# A nanobody against a response regulator's helical surface

This site posed a problem of mixed chemistry: exposed hydrophobic side chains lay beside glutamates, lysine and histidines, so a binder had to cover the former without burying the latter unpaired. The target was a response regulator from Desulfocurvibacter africanus with CheY-like receiver and winged-helix DNA-binding domains, and the binder was a nanobody. All structures and affinities here were predicted, with no experimental measurements behind them.

Target sequence: MSDKPVCFVIEDEPIYVAIITEVLEKMNYQTVAAHSEKEAMSLLPRIDPALIVVDMHLHGRPRGLEIIRIIRGRSKRLGSVPIIGVSAADLCDLRPAGGNAEMNAFVSKLHLVQGLAEAVQKVA

Starting nanobody: QVQLVESGGGLVQAGGSLRLSCAASGRTSRTFAMGWFRQAPGKERESVAAIMGFGDGSHYADSVKGRFTISRDNSKNTVYLQMNSLKPEDTAVYYCAAMNLDEYPPYQFKFYWGQGTQVTVSS

Computed backbone of the complex, before any changes:
């Protein structure tokens, strides 16, 4: 049993999974990665994440917000777990009317190394 | 800068195998990850497999998991993609990529790309 907190990473593109994993493991997280929405739903009941990182687009579809809502609805604990959204697009391009209250932070993939590390420190 | 040269593409029948190579040169010390992307006609370029610049982490798209293996030979600065059980939908131009962190503010990732190598899988 590891004493490291678990980060659940939901990202379909392997190169970004690799980068996100490297950043989080240097911050003393162990990571579990799901490469699709289907895999994420299969893995989620088997883990107790302290942090979740979600790509706002999976397989080219803007599924991130709905995935976050599903996660938040699974339990009281998951309702309050820190969730960081990542995307190649700017937040304003993804922000519907009423904002993005479901996630705790947002990080551009252009600044993923520094931006993700800063977001983790802020929300965790 | 990083220069990347792919080789090993070609024509293969469905069910067959190919091994792609990507030789890297130049300033590779800042590389966080290397990987393979592919682009089929009329589709956007997609990430297929990635390996950490250091360490042992490798990652795969769902569509290739269990069939493709990425590996690295650090003594040759070369990354490989072993492609087994090839399907016609694997037909694409395959690109090697390296993601490096800029040395100067704002410290963005910069992608370096190879020229691409064609993989064609006939039915």
């Amino acid at each position: 049993m590891s004493d490291k907190p678990v980060c659940f990473v939901i990202e379909d593109e392997p190169i970004y999974v690799a980068i996100i994993t490297e950043v989080l493991e240097k911050m003393n997280y162990q990571t579990v990665a799901a490469h699709s929405e289907k895999e994420a739903m299969s893995l989620l009941p088997r883990i107790d994440p302290a942090l979740i990182v979600v790509d706002m687009h999976l397989h080219g579809r803007p599924r991130g917000l709905e995935i976050i809502r599903i996660i938040r609805g699974r339990s009281k604990r998951l309702g309050s777990v820190p969730i960081i959204g990542v995307s190649a697009a700017d937040l304003c391009d993804l922000r519907p009317a009423g904002g993005n209250a479901e996630m705790n932070a947002f990080v551009s993939k252009l600044h993923l190394v520094q931006g993700l590390a800063e977001a983790v420190q802020k929300v965790a | 800068q990083v220069q990347l040269v792919e080789s090993g593409g070609g024509l293969v029948q469905a069910g067959g195998s190919l091994r792609l190579s990507c030789a890297a040169s130049g300033r590779t010390s800042r590389t966080f990850a290397m990987g393979w992307f592919r682009q089929a006609p009329g589709k956007e370029r997609e990430s297929v497999a990635a390996i950490m610049g250091f360490g042992d982490g490798s990652h795969y798209a769902d569509s290739v998991k269990g069939r493709f293996t990425i590996s690295r030979d650090n003594s040759k600065n070369t990354v490989y993609l072993q492609m087994n059980s090839l399907k016609p939908e694997d037909t694409a131009v395959y690109y090697c990529a390296a993601m490096n962190l800029d040395e100067y503010p704002p410290y963005q990732f910069k992608f370096y790309w190879g020229q691409g190598t064609q993989v064609t899988v006939s039915s």

Numbering was sequential along each chain, without an antibody scheme. Substitutions always refer to the nanobody, and each mutant was compared with its parent, the best design up to that point.

## The CDR loops across the target helices

G35P+P106G+F109Y ranked lower than the starting design. In the parent, G35 grazed target I15, P106 rested on target H111, and F109 lay against target I19 and V113 while sharing a backbone hydrogen bond with target L110. The mutant had no reliable pose, so the effects of its new hydroxyl and altered backbone flexibility could not be separated.

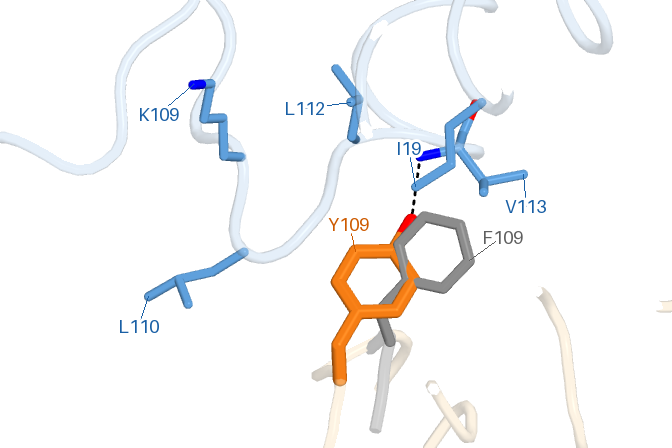
F109Y near target I19, L110 and V113, with the old side chain gray, the new one orange and target residues blue. In every panel, a dashed line is a polar contact in that particular model; some don't hold up in repeat predictions, and the text doesn't count them.

Predicted affinity was lower for M52V+H59M. In CDR2, M52 had covered target A18 and E22, and H59 had covered target P14, V17 and A18. Valine has less reach and methionine lacks histidine's polar ring, but the uncertain pose left both explanations untested.

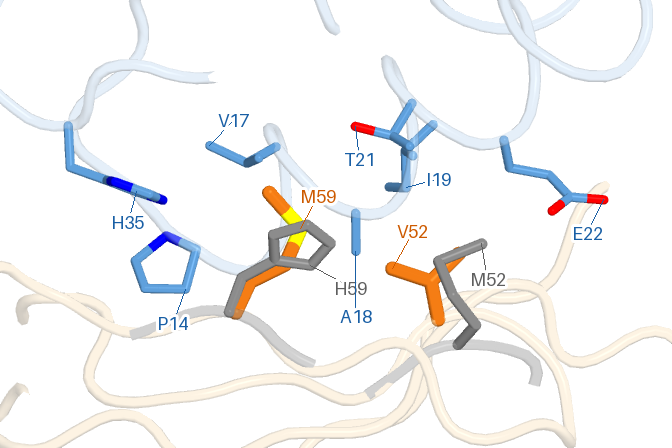
M52V+H59M laid onto the parent's pose, near target P14, V17, A18 and E22.

M34I+Q108L+F111N also ranked lower and could not be placed with confidence. Leucine could not reproduce the side-chain hydrogen bonding of Q108, which had bonded to target H111. Binder M34 and F111 had only brushed target I15 and Y16, respectively.

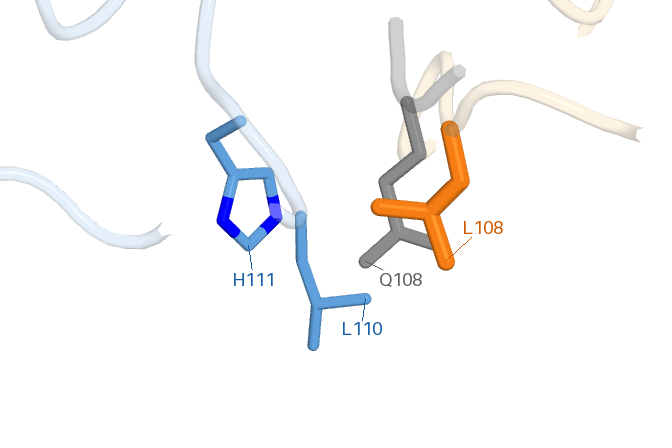
Q108L beside target L110 and H111.

With F32Y+H59V+F109R, predicted affinity fell. F32 had lain against target E22 and V113, and the other two residues had also covered largely nonpolar surface. Arginine may have been a poor partner for target I19 and V113, though no dependable pose emerged to show it.

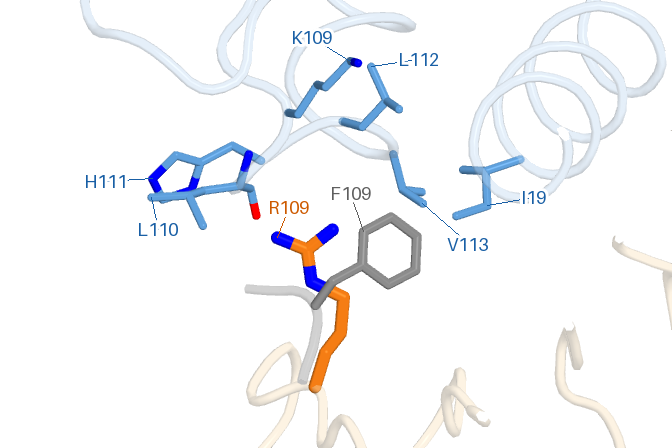
F109R laid onto the parent's pose, near target I19, L110 and V113.

A33S+A50L+H59D ranked below the parent, again without a trustworthy pose. Both alanines had touched target I15, and A50 and H59 had met target P14. Added bulk or polarity against this hydrophobic patch could have been responsible.

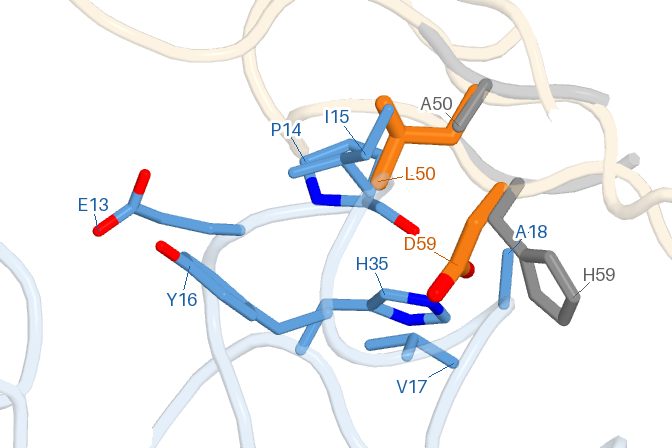
A50L and H59D laid onto the parent's pose, near target P14, I15, V17 and A18.

## CDR3 and the neighboring CDR1 positions

P106V+Y107G ranked about level with the parent and was not kept. Valine gave up proline's contact with target H111, while glycine skimmed target V113 and Q114 where tyrosine had made no lasting contact. Neither original side chain seemed essential in this parent.

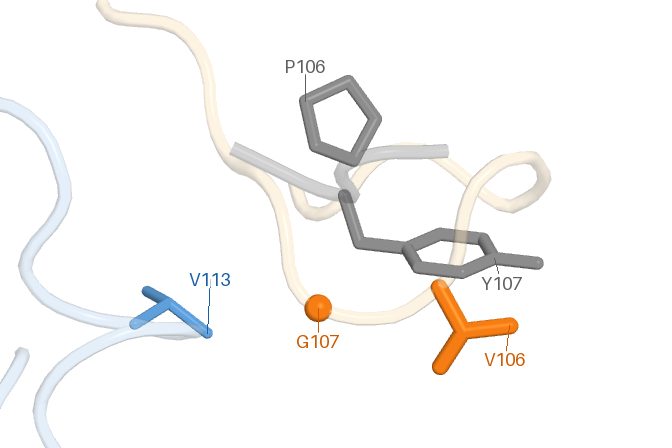
P106V+Y107G near target V113, with the parent laid onto the mutant's pose.

Predicted affinity dropped with F32Y+G35R+Y107Q. The mutant added a hydroxyl to the ring that had met target E22 and V113, and put a long cation where glycine had grazed target I15. Crowding was plausible, but the pose was too uncertain to confirm it.

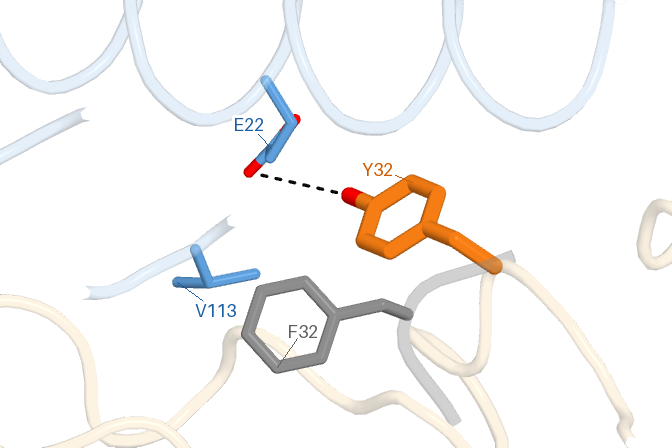
F32Y near target E22 and V113.

F32L+F111I ranked lower. Both positions stayed hydrophobic but lost their rings, which had met target E22 and V113 and lightly touched target Y16, respectively. No convincing pose was found, hinting that shape mattered as well as hydrophobicity.

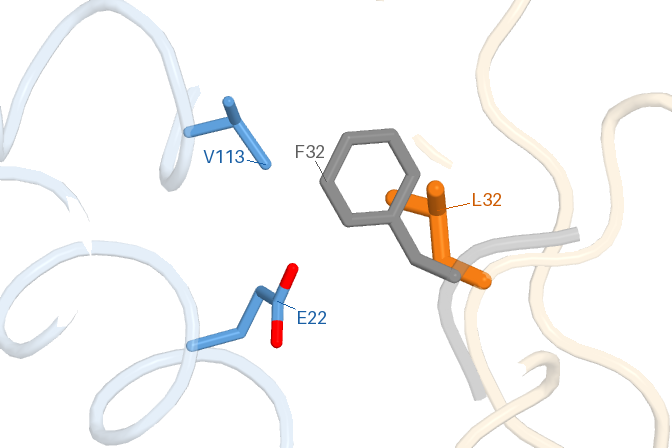
F32L near target E22 and V113.

For F32M+Q108R+F111W, predicted affinity was lower too. It exchanged the ring at binder position 32 for a flexible chain, replaced the hydrogen-bond partner of target H111, and enlarged the ring near target Y16. Its new contacts could not be established.

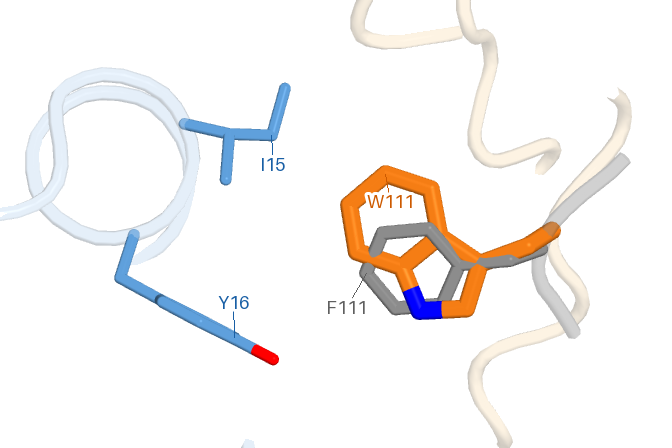
F111W beside target I15 and Y16.

A50P+F109Y+F111K fell in the ranking and lacked a secure pose. Proline may have strained the strand facing target P14 and I15, while tyrosine and lysine brought polar groups toward target I19 and Y16.

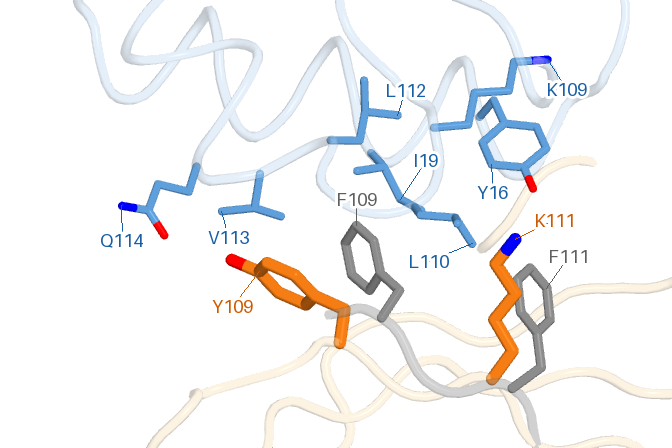
F109Y and F111K laid onto the parent's pose, near target Y16, I19 and V113.

A33V+F109L ranked far higher and became the parent. Where alanine had touched target I15, V33 met target I19. L109 kept the backbone hydrogen bond to target L110 but gave up phenylalanine's packing against target I19 and V113.

Elsewhere, the backbones of binder G53 and F54 gained hydrogen bonds to target E22, and binder S47 settled against target I15. Binder F32 lost its contact with E22, and Q108 its bond to target H111. The nanobody seemed to have reseated, trading one way of covering I19 for another while satisfying the glutamate. Neither substitution was tested alone.

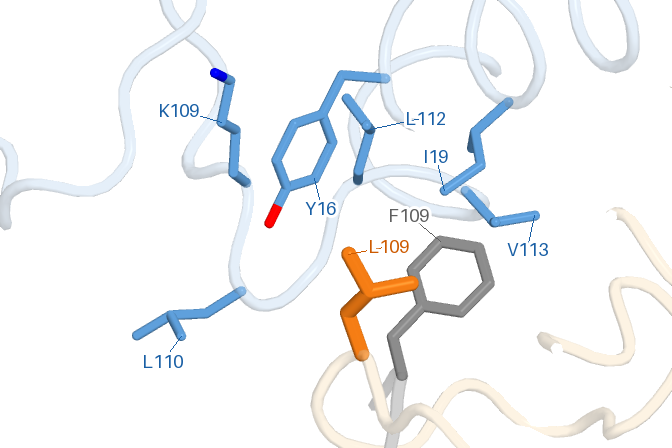
F109L near target I19, L110 and V113.

## The polar rim of the site

G55R+Y107A ranked lower than this new parent. Arginine formed salt bridges with target E22 and E25, which glycine had scarcely reached, while alanine lost tyrosine's faint contacts with target L110 and H111. Exposed salt bridges often repay little of their desolvation cost, and losing either glycine's flexibility or the tyrosine may have outweighed them.

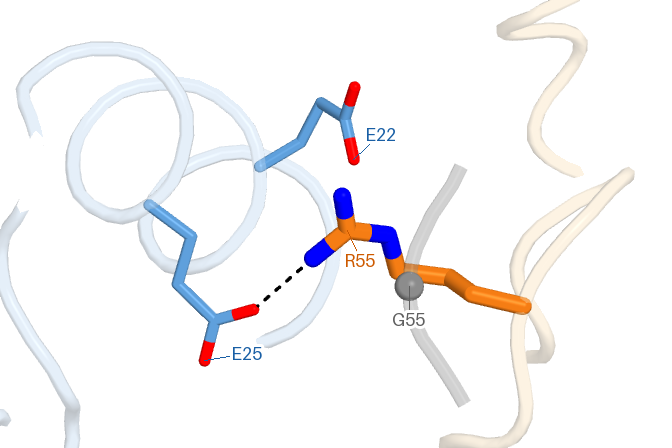
G55R beside target E22 and E25.

Predicted affinity was far lower for M34L+Y107L. L34 lost methionine's light touch on target I15, and L107 gained a backbone hydrogen bond to target H111. Binder K65 also bonded to target H35, and Q108 lay against H111. However, both G53 and F54 lost their bonds to target E22, a plausible reason why these gains fell short.

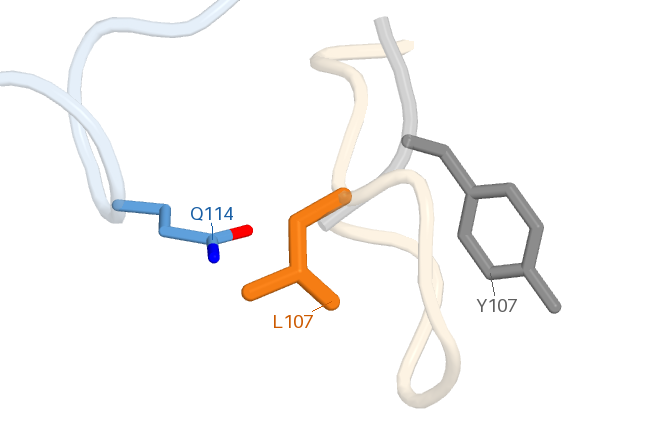
Y107L near target Q114.

L101V+E103I+L109K ranked higher and was carried forward. V101 retained leucine's contacts with target I19 and E22, added target V23 and V113, and made a backbone hydrogen bond to target K26. I103 lay against target V23 and K26, where glutamate had found no steady partner. Binder Y107 also came to rest on target Q114.

In exchange, binder K109 lost the backbone bond to target L110, and binder A61 left target P14. Binder K65 lost its salt bridge with target E39, although D62 also escaped that residue's like charge. Broader hydrophobic coverage probably drove the gain, but the substitutions were not separated.

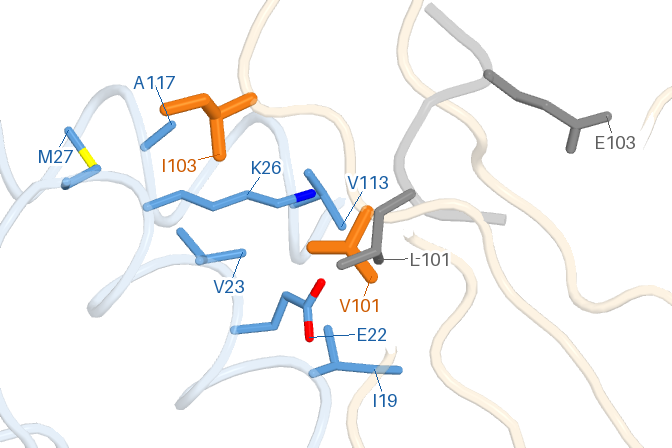
L101V and E103I near target I19, V23, K26 and V113.

G35W+M52R ranked far lower, with no credible pose. Tryptophan may not have fitted where glycine had grazed target I15, and arginine replaced methionine's neutral contact with target A18, T21 and E22. The nearby glutamate did not rescue the combination.

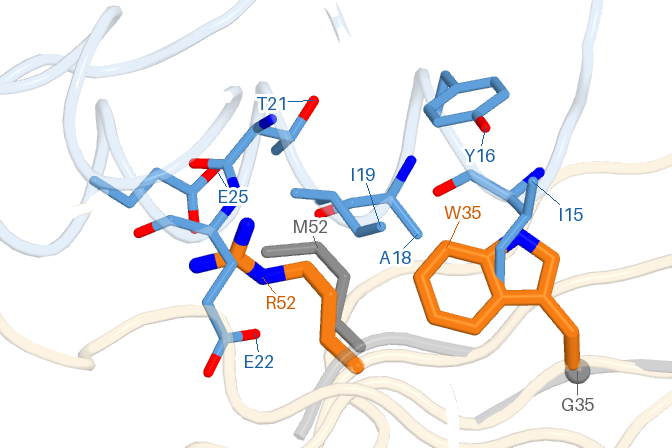
G35W+M52R laid onto the parent's pose, near target I15, A18, T21 and E22.

## The whole interface

The best design carried A33V+L101V+E103I+F109K, with position 109 reached by way of leucine. It ranked far higher than the start, and its interface was predicted with confidence.

Final nanobody: QVQLVESGGGLVQAGGSLRLSCAASGRTSRTFVMGWFRQAPGKERESVAAIMGFGDGSHYADSVKGRFTISRDNSKNTVYLQMNSLKPEDTAVYYCAAMNVDIYPPYQKKFYWGQGTQVTVSS

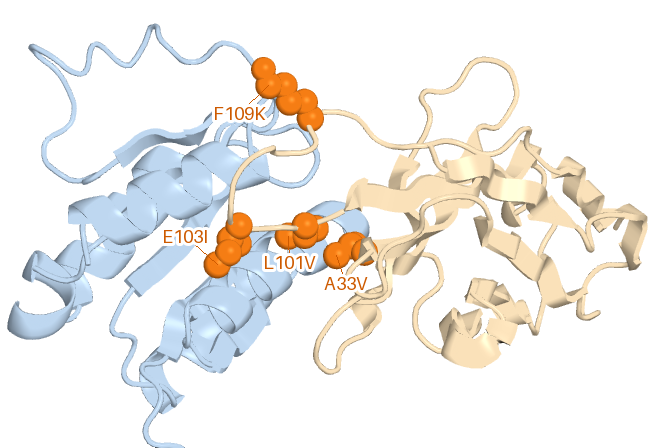
The final complex, with the target pale blue, the nanobody pale orange and side chains that differ from the start as orange spheres.

The predictions favored close nonpolar coverage of the target helix from P14 to K26. Binder F37, A50 and F111 surrounded target I15, with S47 hydrogen bonding to its backbone. Binder V33, M99 and V101 covered target I19, and the branched aliphatic side chains of V101 and I103 extended the contact to target V23. Binder M52 and H59 lay over target A18, with H59 also bonding to target H35, while Y107 covered target V113 and Q114.

At the charged rim, the favored design used its backbone: G53 and F54 bonded to target E22, and V101 to target K26. The predictions argued against disturbing the E22 bonds or adding arginine merely to pair charges. Combinations that enlarged binder G35 or replaced F32, A50, M52 or H59 all ranked lower, which made these positions worth preserving, although none was tested alone.